Target, a MORN repeat protein from Prevotellaceae, possibly one domain of it: MKKILSVLVLLLGFTTLQAQEKYMEHDADGKLRVSGFIDKKTKKQVGHWVTYGQNGLKTSEADYVNGEKDGRAYEYDSFGHVTLVETYRNGILDGLFLQYYDSESKNAQPKLYVRSFYRDGQKEGSEIVYEVNGAILHKRRYKAGLMMTDTSYVGNKVYYTSLRKVSDPDSPDGYRYKEVVESAPYGIASSAPTHYGNVAPRRTPRTNKPVKAALKRSAAPKKATPAKAEPTPKPTKKDKLQVGADGSIKLG
Baseline binder, a nanobody (VHH) of 125 residues: QVQLVESGGGSVQAGGSLRLSCAASGKTLRIFDMGWFRQAPGKEREGVAALDVRTGTTYYADSVKGRFTVSLDNAKNTVYLQMNSLKPEDTALYYCAAVGLPPSNPLSTLEYLYWGQGTQVTVSA

Computed backbone of the complex, before any changes:
Amino acid sequence: MKKILSVLVLLLGFTTLQAQEKYMEHDADGKLRVSGFIDKKTKKQVGHWVTYGQNGLKTSEADYVNGEKDGRAYEYDSFGHVTLVETYRNGILDGLFLQYYDSESKNAQPKLYVRSFYRDGQKEGSEIVYEVNGAILHKRRYKAGLMMTDTSYVGNKVYYTSLRKVSDPDSPDGYRYKEVVESAPYGIASSAPTHYGNVAPRRTPRTNKPVKAALKRSAAPKKATPAKAEPTPKPTKKDKLQVGADGSIKLG
Amino acid sequence: QVQLVESGGGSVQAGGSLRLSCAASGKTLRIFDMGWFRQAPGKEREGVAALDVRTGTTYYADSVKGRFTVSLDNAKNTVYLQMNSLKPEDTALYYCAAVGLPPSNPLSTLEYLYWGQGTQVTVSA
């Protein structure tokens, strides 16, 4: 009986009035700037939190559990359109990440800038970076925070970067990563993406330290250059407040 | 477009100090990270220091830890690199860089989209 009641209280503690109290903050003009809930005992953030700008529109919102973000978090531009979507688990990025260019006007749909995925606070899987006109700048793949490949589009060329392990006796692990860069003609007077041709690969040997050898990886130098534009992706989802896998925002 | 303008380079004797500045301007794309990179003659460009604009978290190459400090003035959209105890090995062209998404490796050149033209730092023995 007591264990069952204790479990029910804990499960309900995130949603019951007994476990939390409303938090509000106003500016000097009396306008609401922060709204949320705190746990009465711990004073930690719980429940849904919203911040507001001077124009009265939301600037951010997120859900909290025991003082940490958990679930989707959003940031907004001055027109009230979403510019950032993050997915948190226990205060750590885990899941879909979307960022948008700031809106050009109140009526313009936000344009997708980047779609990434996180696992346990590190990038994992695909990442796509777009120009404001919808053209792809980069297509990348990550594994445990390490950029394994990059395809970038610059003018009439495409650049392929990948990592290769090379022997390094001075490294703690006995190896380091070396970037291999190749290029090819791309989209000659055409917007259609093409694989690189028979152009000799350009290699730019670089040194990356292993991730575990430093909290921050040492980067081999290579400048990133913007790729040529491609068409804007189409929206795909129709639920109320949902963000599609392609970065579309629900209009419904 | 984000535009980056570096300043504060120059010549100094070993053991001296310099402060580099990088002002960001232009299109209102959110900047997640700003970083400092350097390229010595005959060497590849390497990451020196970086800063997460949202959290203030800083990252340093091992060769500069304890000597260099990166900081941000949000009101001026300006990042600084304070360089103390300079060595001749620090002689390089220093670049400011920025990116509008969180980098997985803040010291990797591959992760940055916008670059300044660079400012020269020369450290004489």
């Amino acid at each position: 009986m007591k264990k069952i009641l204790s479990v029910l209280v804990l499960l309900l503690g995130f949603t019951t009035l007994q476990a939390q109290e409303k938090y509000m903050e106003h500016d000097a003009d009396g306008k609401l700037r922060v709204s949320g809930f705190i746990d009465k005992k711990t004073k930690k953030q719980v429940g849904h939190w919203v911040t507001y700008g001077q124009n009265g529109l939301k600037t951010s919102e997120a859900d909290y559990v025991n003082g940490e973000k958990d679930g989707r978090a959003y940031e907004y531009d001055s027109f009230g359109h979403v510019t950032l979507v993050e997915t948190y688990r226990n205060g750590i990025l885990d899941g879909l990440f979307l960022q948008y260019y700031d809106s050009e006007s109140k009526n313009a749909q936000p344009k997708l800038y980047v779609r990434s995925f996180y696992r346990d606070g590190q990038k994992e899987g695909s990442e796509i970076v777009y120009e404001v006109n919808g053209a792809i700048l980069h297509k990348r793949r990550y594994k445990a925070g390490l950029m394994m490949t990059d395809t970038s589009y610059v003018g009439n060329k495409v650049y392929y970067t990948s990592l290769r392990k090379v022997s390094d006796p001075d490294s703690p692990d006995g190896y380091r990563y070396k970037e291999v860069v190749e290029s090819a003609p791309y989209g000659i007077a055409s917007s259609a993406p093409t694989h690189y041709g028979n152009v000799a690969p350009r290699r730019t040997p670089r040194t990356n330290k292993p991730v575990k050898a430093a909290l921050k990886r040492s980067a081999a130098p290579k400048k990133a250059t913007p790729a040529k534009a491609e068409p804007t992706p189409k929206p795909t989802k129709k639920d109320k407040l949902q963000v599609g896998a392609d970065g579309s925002i629900k209009l419904g | 477009q984000v535009q980056l303008v570096e300043s504060g380079g120059g010549s100094v004797q070993a053991g001296g100090s310099l402060r580099l500045s990088c002002a960001a301007s232009g299109k209102t794309l959110r900047i997640f990270d700003m970083g400092w990179f350097r390229q010595a003659p005959g060497k590849e460009r390497e990451g020196v220091a970086a800063l997460d604009v949202r959290t203030g978290t800083t990252y340093y190459a091992d060769s500069v830890k304890g000597r260099f400090t990166v900081s941000l003035d949000n009101a001026k959209n300006t990042v600084y690199l304070q360089m103390n105890s300079l060595k001749p090995e620090d002689t390089a062209l220093y670049y400011c860089a920025a990116v509008g998404l969180p980098p997985s490796n803040p010291l990797s050149t591959l992760e940055y989209l916008y670059w300044g033209q660079g400012t020269q730092v020369t450290v004489s023995a």

Both chains are numbered sequentially from the first residue shown, so the binder numbers follow no antibody scheme. Structures and outcomes alike come from a structure prediction model, not from measurement, and real binding may differ.

The site on the target is built largely from β-strands, with a few loop residues at its edge. At one end it is acidic: the target's Glu75 and Glu86 form salt bridges with the binder's Arg54, and Glu75 also pairs with Arg30. Beside them the target's Leu84, Phe97 and Gln99 meet the binder's Phe32 and Pro102. The middle is aromatic and aliphatic, with target residues Tyr101, Tyr113 and Val114 against the binder's Leu29 and Leu101. At the far end, target residues Lys123, Tyr142, Gly145, Met147, Thr161 and Glu179 receive the rest of CDR3, chiefly Ser104, Leu110 and Glu111. Backbone hydrogen bonds from the binder's Gly100, Pro102 and Leu110 reach the target's Gln99, Lys123 and Arg140.

Each candidate below carries one or two substitutions on the baseline, which is the best design so far.

Candidate 1: Ser104 to Gly

Ser104, in CDR3, packs on the target's Lys123, Tyr142 and Gly145, and its side chain hydrogen-bonds to the backbone of Gly145. Glycine has no side chain to offer.

Status of Ser104 to Gly: predicted affinity is diminished versus the baseline, which stays as it is. Gly104 has no reliably placed contacts. The likely reason is the loss of the serine hydroxyl and its hydrogen bond.

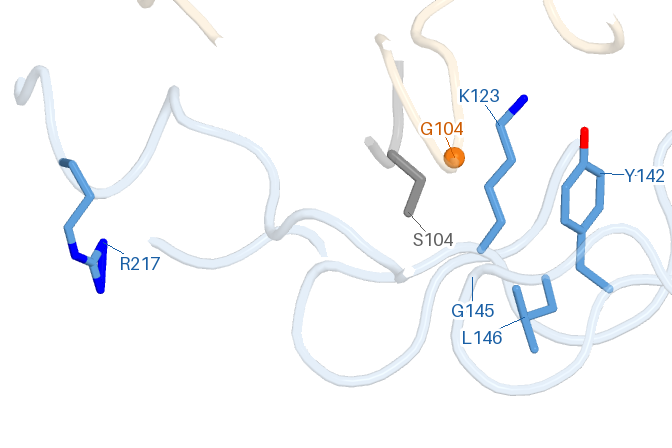
Ser104 to Gly in close-up, with the old side chain in gray, the new residue in orange and target residues including Lys123, Tyr142 and Gly145 in blue. Only one of the repeated predictions is pictured each time, with dashes for its possible hydrogen bonds; the description keeps to bonds found in a majority of the models.

Candidate 2: Leu101 to Val and Ser104 to Tyr

Both substitutions fall in CDR3. Leu101 packs on the target's Tyr113 and Val114; Ser104 makes the contacts with Lys123, Tyr142 and Gly145 described above. Valine is a shorter aliphatic residue, while tyrosine is far larger than serine.

The predicted binding outcome for the pair, with the baseline as the point of comparison, is a loss, and neither substitution is carried forward. The model does not settle on a position for either new side chain. Valine's shorter reach and tyrosine's bulk may both matter, but the pair cannot be separated here.

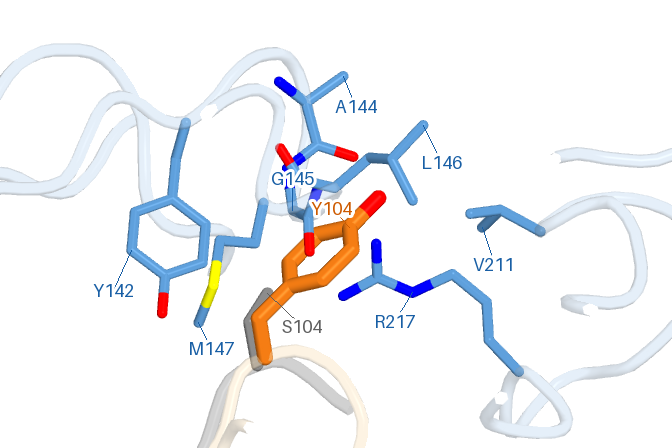
Ser104 to Tyr, laid onto the earlier design's pose, near the target's Tyr142, Gly145 and Met147.

Candidate 3: Leu110 to Val

Leu110, late in CDR3, packs on the target's Met147, Thr161 and Glu179, and its backbone hydrogen-bonds to Arg140. Valine keeps the nonpolar character in a smaller side chain.

Following Leu110 to Val, the target is expected to be bound worse than by the baseline, so leucine stays. No contact of Val110 can be read with confidence. The shorter side chain probably fills the space beside Met147 less well.

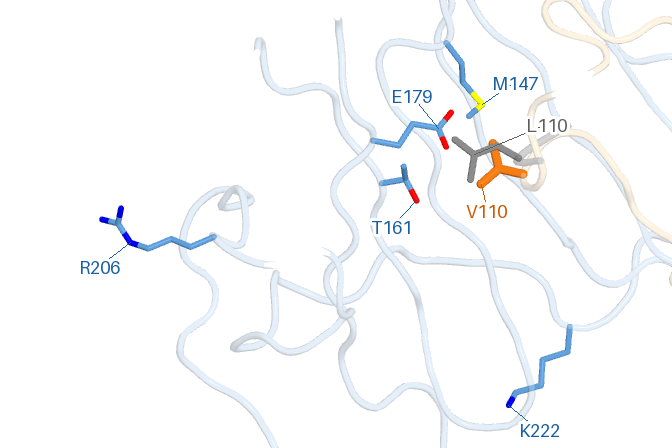
Leu110 to Val in close-up, with the target's Met147, Thr161 and Glu179.

Candidate 4: Thr28 to Asn and Leu101 to Glu

Thr28, in CDR1, only grazes the target's Asp102. Leu101 packs on Tyr113 and Val114. Asparagine is a polar replacement for a polar residue; glutamate puts a negative charge where a nonpolar side chain was.

What happens to predicted binding with this pair is that it goes down, and the baseline is unchanged. Neither new residue has a dependable placement. A charge set against Tyr113 and Val114 is a plausible cause, though the pair alone does not show which substitution is responsible.

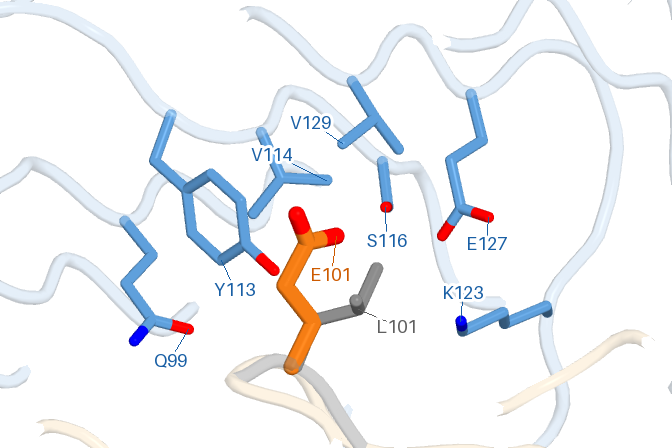
Leu101 to Glu, laid onto the earlier design's pose, with the target's Tyr113, Val114 and Lys123.

Candidate 5: Phe32 to Asp

Phe32, in CDR1, packs on the target's Leu84 and Gln99. Aspartate is smaller and negatively charged, and has no aromatic ring.

Phe32 to Asp appears detrimental to predicted binding, and phenylalanine is kept. The contacts of Asp32 remain unresolved. The likely reason is the loss of a large nonpolar surface against Leu84.

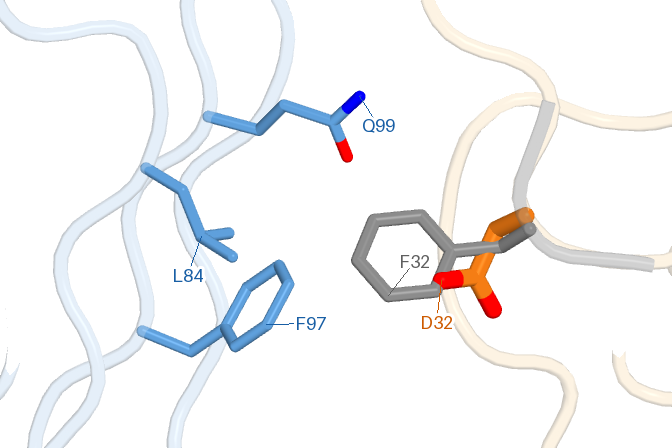
Phe32 to Asp, laid onto the earlier design's pose, beside the target's Leu84, Phe97 and Gln99.

Candidate 6: Leu101 to Glu

This is the CDR3 substitution of candidate 4 without the change at Thr28. Leu101 still packs on the target's Tyr113 and Val114 in the baseline.

Predicted binding to the target is examined for the Leu101 to Glu variant, and the result is a loss relative to the baseline, which stands. Glu101 again lacks a clear placement. The glutamate is therefore enough on its own to lower the prediction, probably because a charged side chain suits this nonpolar contact poorly.

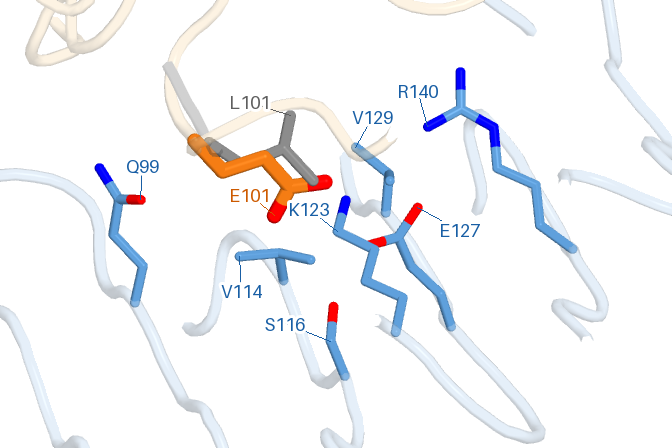
Leu101 to Glu as a single substitution, laid onto the earlier design's pose, with the target's Val114, Lys123 and Val129.

Candidate 7: Arg54 to His and Leu110 to Trp

Arg54, in CDR2, forms salt bridges with the target's Glu75 and Glu86. Leu110 packs on Met147, Thr161 and Glu179 and makes its backbone hydrogen bond to Arg140. Histidine is smaller than arginine and often uncharged; tryptophan is much bulkier than leucine.

Status of Arg54 to His with Leu110 to Trp: modelled affinity is diminished versus the baseline, and both original residues remain. The new contacts are too uncertain to describe. Weaker charge pairing at 54 and excess size at 110 are both reasonable suspects, and neither is isolated.

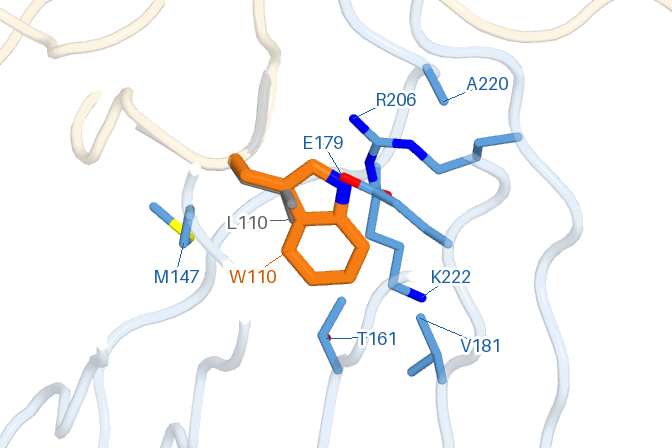
Leu110 to Trp, laid onto the earlier design's pose, with the target's Met147, Thr161 and Glu179.

Candidate 8: Glu111 to Ile

Glu111, in CDR3, hydrogen-bonds to the target's Tyr142 and packs on Met147. Isoleucine is nonpolar and could still offer surface to Met147, but its side chain cannot form hydrogen bonds.

The predicted binding outcome for Glu111 to Ile, with the baseline as the point of comparison, is a loss; glutamate is retained. Ile111 is not placed with any certainty. Losing the polar partner of Tyr142 is the likeliest reason.

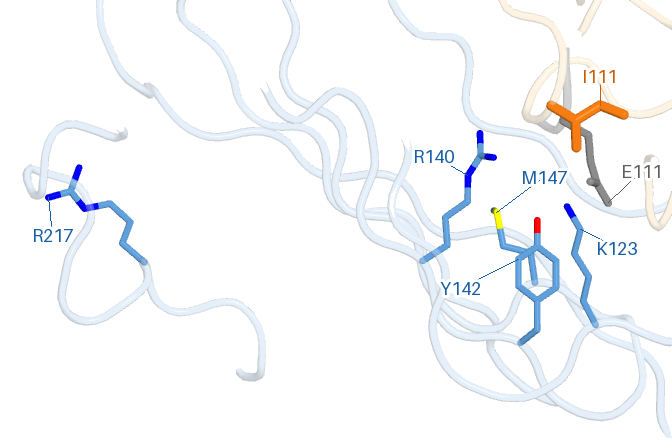
Glu111 to Ile in close-up, with the target's Arg140, Tyr142 and Met147.

Candidate 9: Leu29 to Glu and Glu111 to Lys

Leu29, in CDR1, packs on the target's Tyr101 and Tyr113. Glu111 hydrogen-bonds to Tyr142 and packs on Met147. One substitution introduces a negative charge; the other reverses one.

Following this pair, the target is predicted to be bound worse than by the baseline, which does not change. Neither side chain has a trustworthy pose. A charge in place of leucine beside two tyrosines may be unfavorable, but the share of each substitution is unknown.

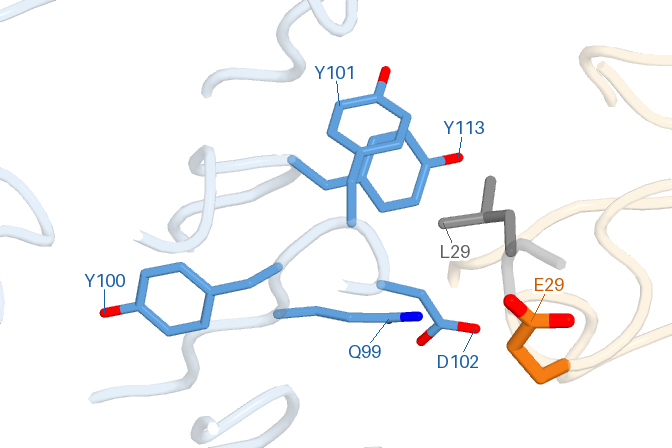
Leu29 to Glu, laid onto the earlier design's pose, with the target's Tyr101, Asp102 and Tyr113.

Candidate 10: Leu29 to Trp

Leu29 again starts from its packing on the target's Tyr101 and Tyr113. Tryptophan is aromatic, like its neighbors, and considerably larger than leucine.

What happens to predicted binding with Leu29 to Trp is that it goes down, so leucine stays in the baseline. The position of Trp29 is left in doubt. Its size may be more than this spot accommodates, even though the surroundings are aromatic.

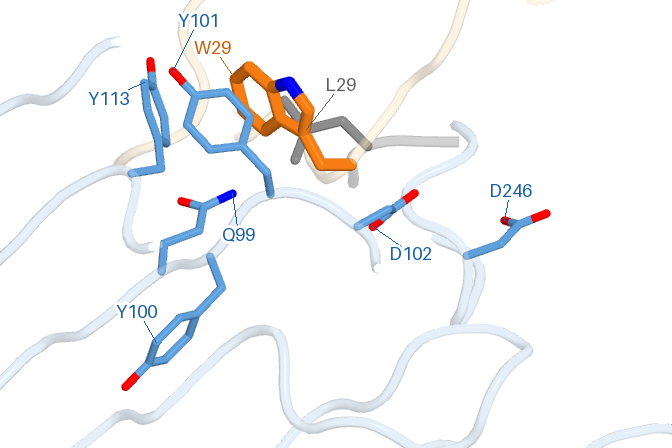
Leu29 to Trp in close-up, with the target's Tyr100, Tyr101 and Tyr113.

Candidate 11: Phe32 to Trp

Phe32 packs on the target's Leu84 and Gln99. Tryptophan keeps an aromatic side chain at this CDR1 position and makes it larger.

Phe32 to Trp appears strongly beneficial to predicted binding, a large gain, and it is carried forward into a new baseline. Trp32 packs on Leu84 and Gln99 and adds Phe97, while the binder's pose shifts. The broader aromatic surface is a likely contributor.

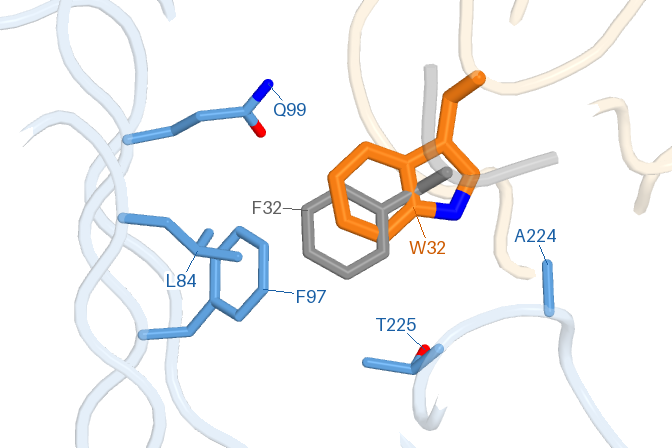
Phe32 to Trp in close-up, with the target's Leu84, Phe97 and Gln99.

Candidate 12: Arg30 to Lys and Ser104 to Gly

In the new baseline, Arg30 of CDR1 forms a salt bridge with the target's Glu75. Ser104 packs on Tyr142 and keeps its side-chain hydrogen bond to the backbone of Gly145. Lysine preserves the positive charge at 30; glycine removes the side chain at 104.

Predicted binding to the target is examined for this double variant, and the result is a large loss relative to the baseline, which keeps Arg30 and Ser104. Neither replacement settles into a defined contact. The missing serine hydroxyl may contribute, but the pair does not show how the loss is divided.

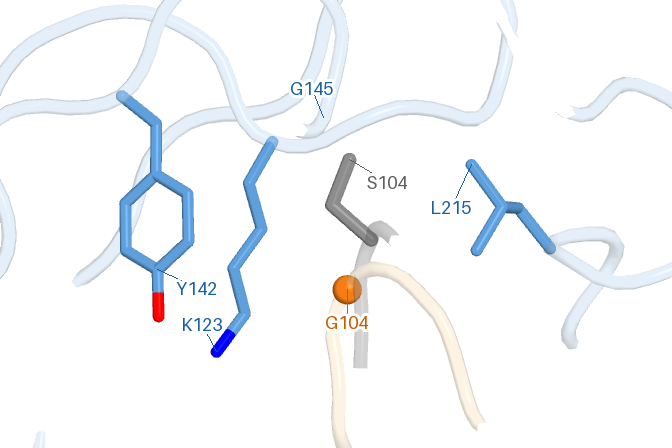
Ser104 to Gly, from the variant that also carries Arg30 to Lys, near the target's Lys123, Tyr142 and Gly145.

Candidate 13: Gly100 to Thr and Ser104 to Gly

Gly100, in CDR3, makes a backbone hydrogen bond to the target's Gln99. Ser104 has the Tyr142 and Gly145 contacts just described. Threonine adds a small side chain with a hydroxyl and a methyl group.

Status of Gly100 to Thr with Ser104 to Gly: predicted affinity is improved over the baseline, and both substitutions are carried forward. Thr100 keeps the backbone bond to Gln99 and gains packing and a hydrogen bond with Tyr113, whereas Gly104 makes only marginal contact. The pose also shifts, bringing salt bridges from the binder's Asp33 to Arg217 and Asp62 to Lys212, and packing of Glu44 on Thr207. The new threonine contacts plausibly help, though the pair is not separated.

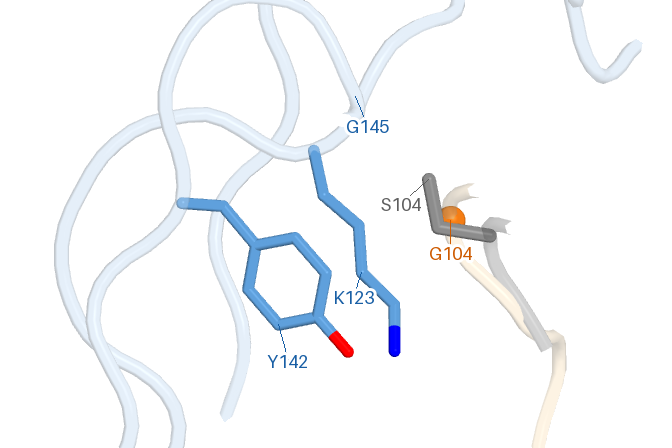
Ser104 to Gly, from the variant that also carries Gly100 to Thr, with the target's Lys123, Tyr142 and Gly145.

Candidate 14: Asp33 to Thr and Leu101 to Phe

Asp33, in CDR1, now forms a salt bridge with the target's Arg217. Leu101 packs on Tyr113 and Val114. Threonine gives up the negative charge; phenylalanine replaces an aliphatic side chain with a larger aromatic one.

The predicted binding outcome for this pair, with the baseline as the point of comparison, is a gain, and both substitutions enter the baseline. Phe101 packs on Tyr113, Val114 and also Val129, while Thr33 has no lasting contact. The shifted pose loses the packing of Trp32 on Phe97 and of Glu44 on Thr207, and a salt bridge from Asp52 to Arg217. Added nonpolar contact at 101 may outweigh these losses, but the pair leaves that open.

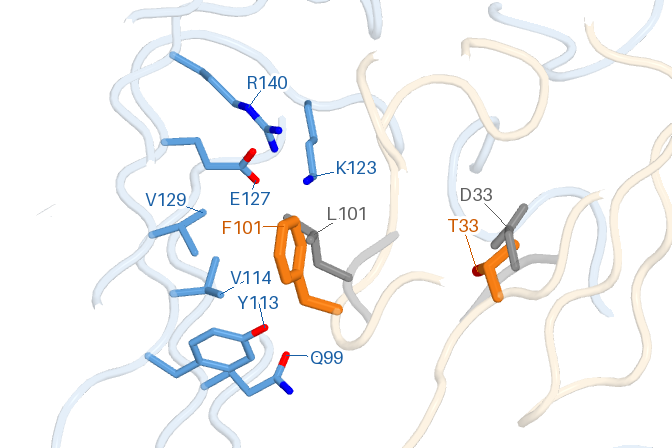
Leu101 to Phe and Asp33 to Thr in close-up, with the target's Tyr113, Val114 and Val129.

Candidate 15: Leu29 to Arg and Tyr114 to Trp

Leu29 packs on the target's Tyr101 and Tyr113. Tyr114, at the end of CDR3, makes slight contact with Asn198. Arginine brings a long, positively charged side chain to 29; tryptophan enlarges the aromatic group at 114.

Following this pair, the target is predicted to be bound far worse than by the baseline, so neither substitution is kept. Arg29 holds no consistent contact, although Trp114 packs on His195 in a shifted pose. Loss of the leucine packing is a likely factor, with the effect of Trp114 unresolved.

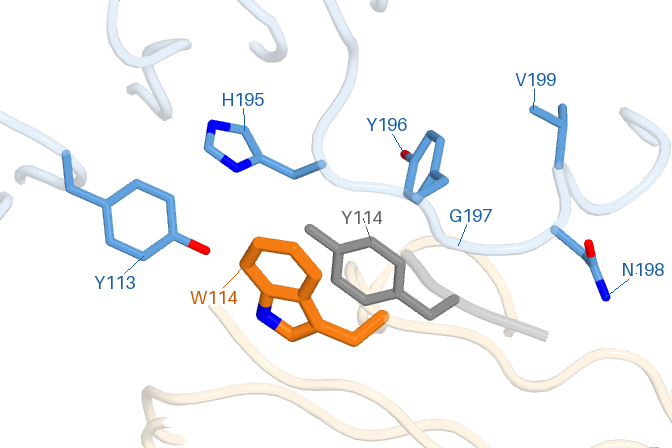
Tyr114 to Trp, from the variant that also carries Leu29 to Arg, with the target's His195, Tyr196 and Asn198.

Candidate 16: Thr28 to Gly

Thr28, in CDR1, has no lasting target contact in the current baseline. Glycine removes its side chain altogether.

What happens to predicted binding with Thr28 to Gly is that it goes down, and threonine remains. Gly28 also makes no stable contact, but the pose shifts and leaves the binder's Arg54 near the target's Lys69, where like charges would repel. That may add to the loss; the contacts at 28 itself do not explain it.

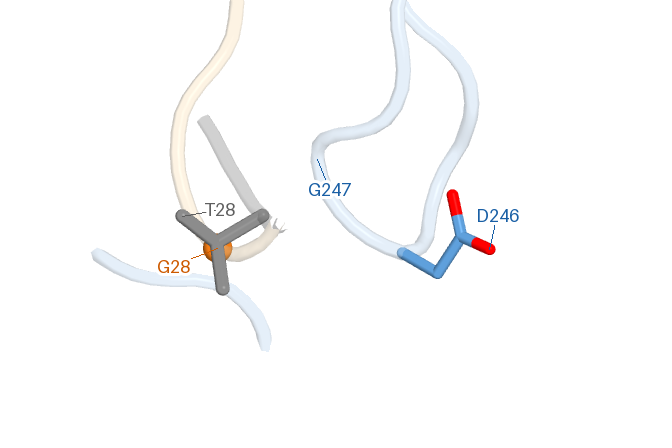
Thr28 to Gly, with the old binder laid onto the new pose, near the target's Asp246 and Gly247.

Candidate 17: Gly104 to Glu

Gly104, introduced in CDR3 with Thr100, lies close to the target's Lys123, Tyr142 and Gly145 without substantial contact. Glutamate adds length and a negative charge near a lysine.

Gly104 to Glu appears strongly detrimental to predicted binding, a large loss, and glycine is retained. Glu104 has no well-defined position, so a salt bridge with Lys123 cannot be assumed. The contacts do not explain the result, though the added bulk may be poorly tolerated.

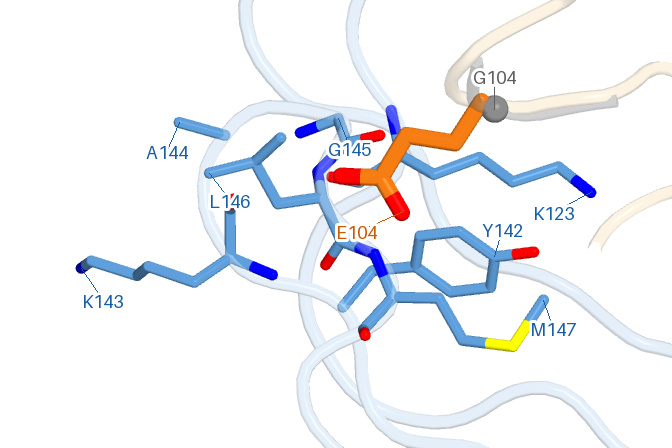
Gly104 to Glu, laid onto the earlier design's pose, with the target's Lys123, Tyr142 and Gly145.

The best design

The best design overall is the one reached at candidate 14, carrying Trp32, Thr33, Thr100, Phe101 and Gly104. It is predicted to bind far better than the starting design, and its modelled interface is confident.

Best binder: QVQLVESGGGSVQAGGSLRLSCAASGKTLRIWTMGWFRQAPGKEREGVAALDVRTGTTYYADSVKGRFTVSLDNAKNTVYLQMNSLKPEDTALYYCAAVTFPPGNPLSTLEYLYWGQGTQVTVSA

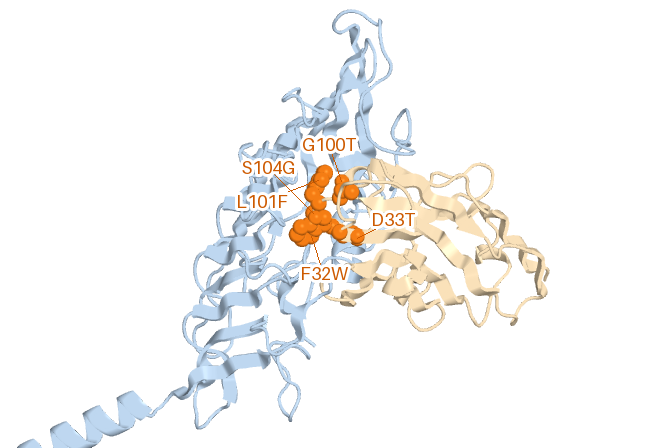
The whole complex of the best design, with the target in pale blue, the binder in pale orange and the side chains that differ from the start as orange spheres.

What this target wants from a binder

The predictions favor a large aromatic residue at 32, against the target's Leu84 and Gln99. Tryptophan gives a large predicted gain over phenylalanine, and aspartate a loss. At 101, a nonpolar side chain suits Tyr113 and Val114: glutamate alone is unfavorable, while phenylalanine belongs to a favorable pair and reaches Val129.

Leucine is the best residue tried at 29 and at 110. At 29, tryptophan alone lowers the prediction, and the charged replacements appear only in losing pairs. At 110, valine alone is worse, and tryptophan is part of a losing pair.

Polar and charged partners matter at the edges. Glu111 is best kept for its hydrogen bond to Tyr142, since isoleucine is worse. Arg30 and Arg54 face the acidic Glu75, with Arg54 also pairing with Glu86; retaining both arginines is prudent, although their replacements were tried only in pairs. Threonine at 100 adds contact with Tyr113, but its benefit is not isolated from that of Gly104.

Position 104 depends on context. Glycine in place of serine is unfavorable alone in the starting design, yet belongs to a favorable pair with Thr100. Once glycine is there, glutamate is strongly unfavorable. Thr28 is also worth keeping, despite its lack of lasting contact.

The main things to avoid are charge against the Tyr113 and Val114 surface, a poor size match beside Met147, and the assumption that an added charge near Lys123 will form a salt bridge.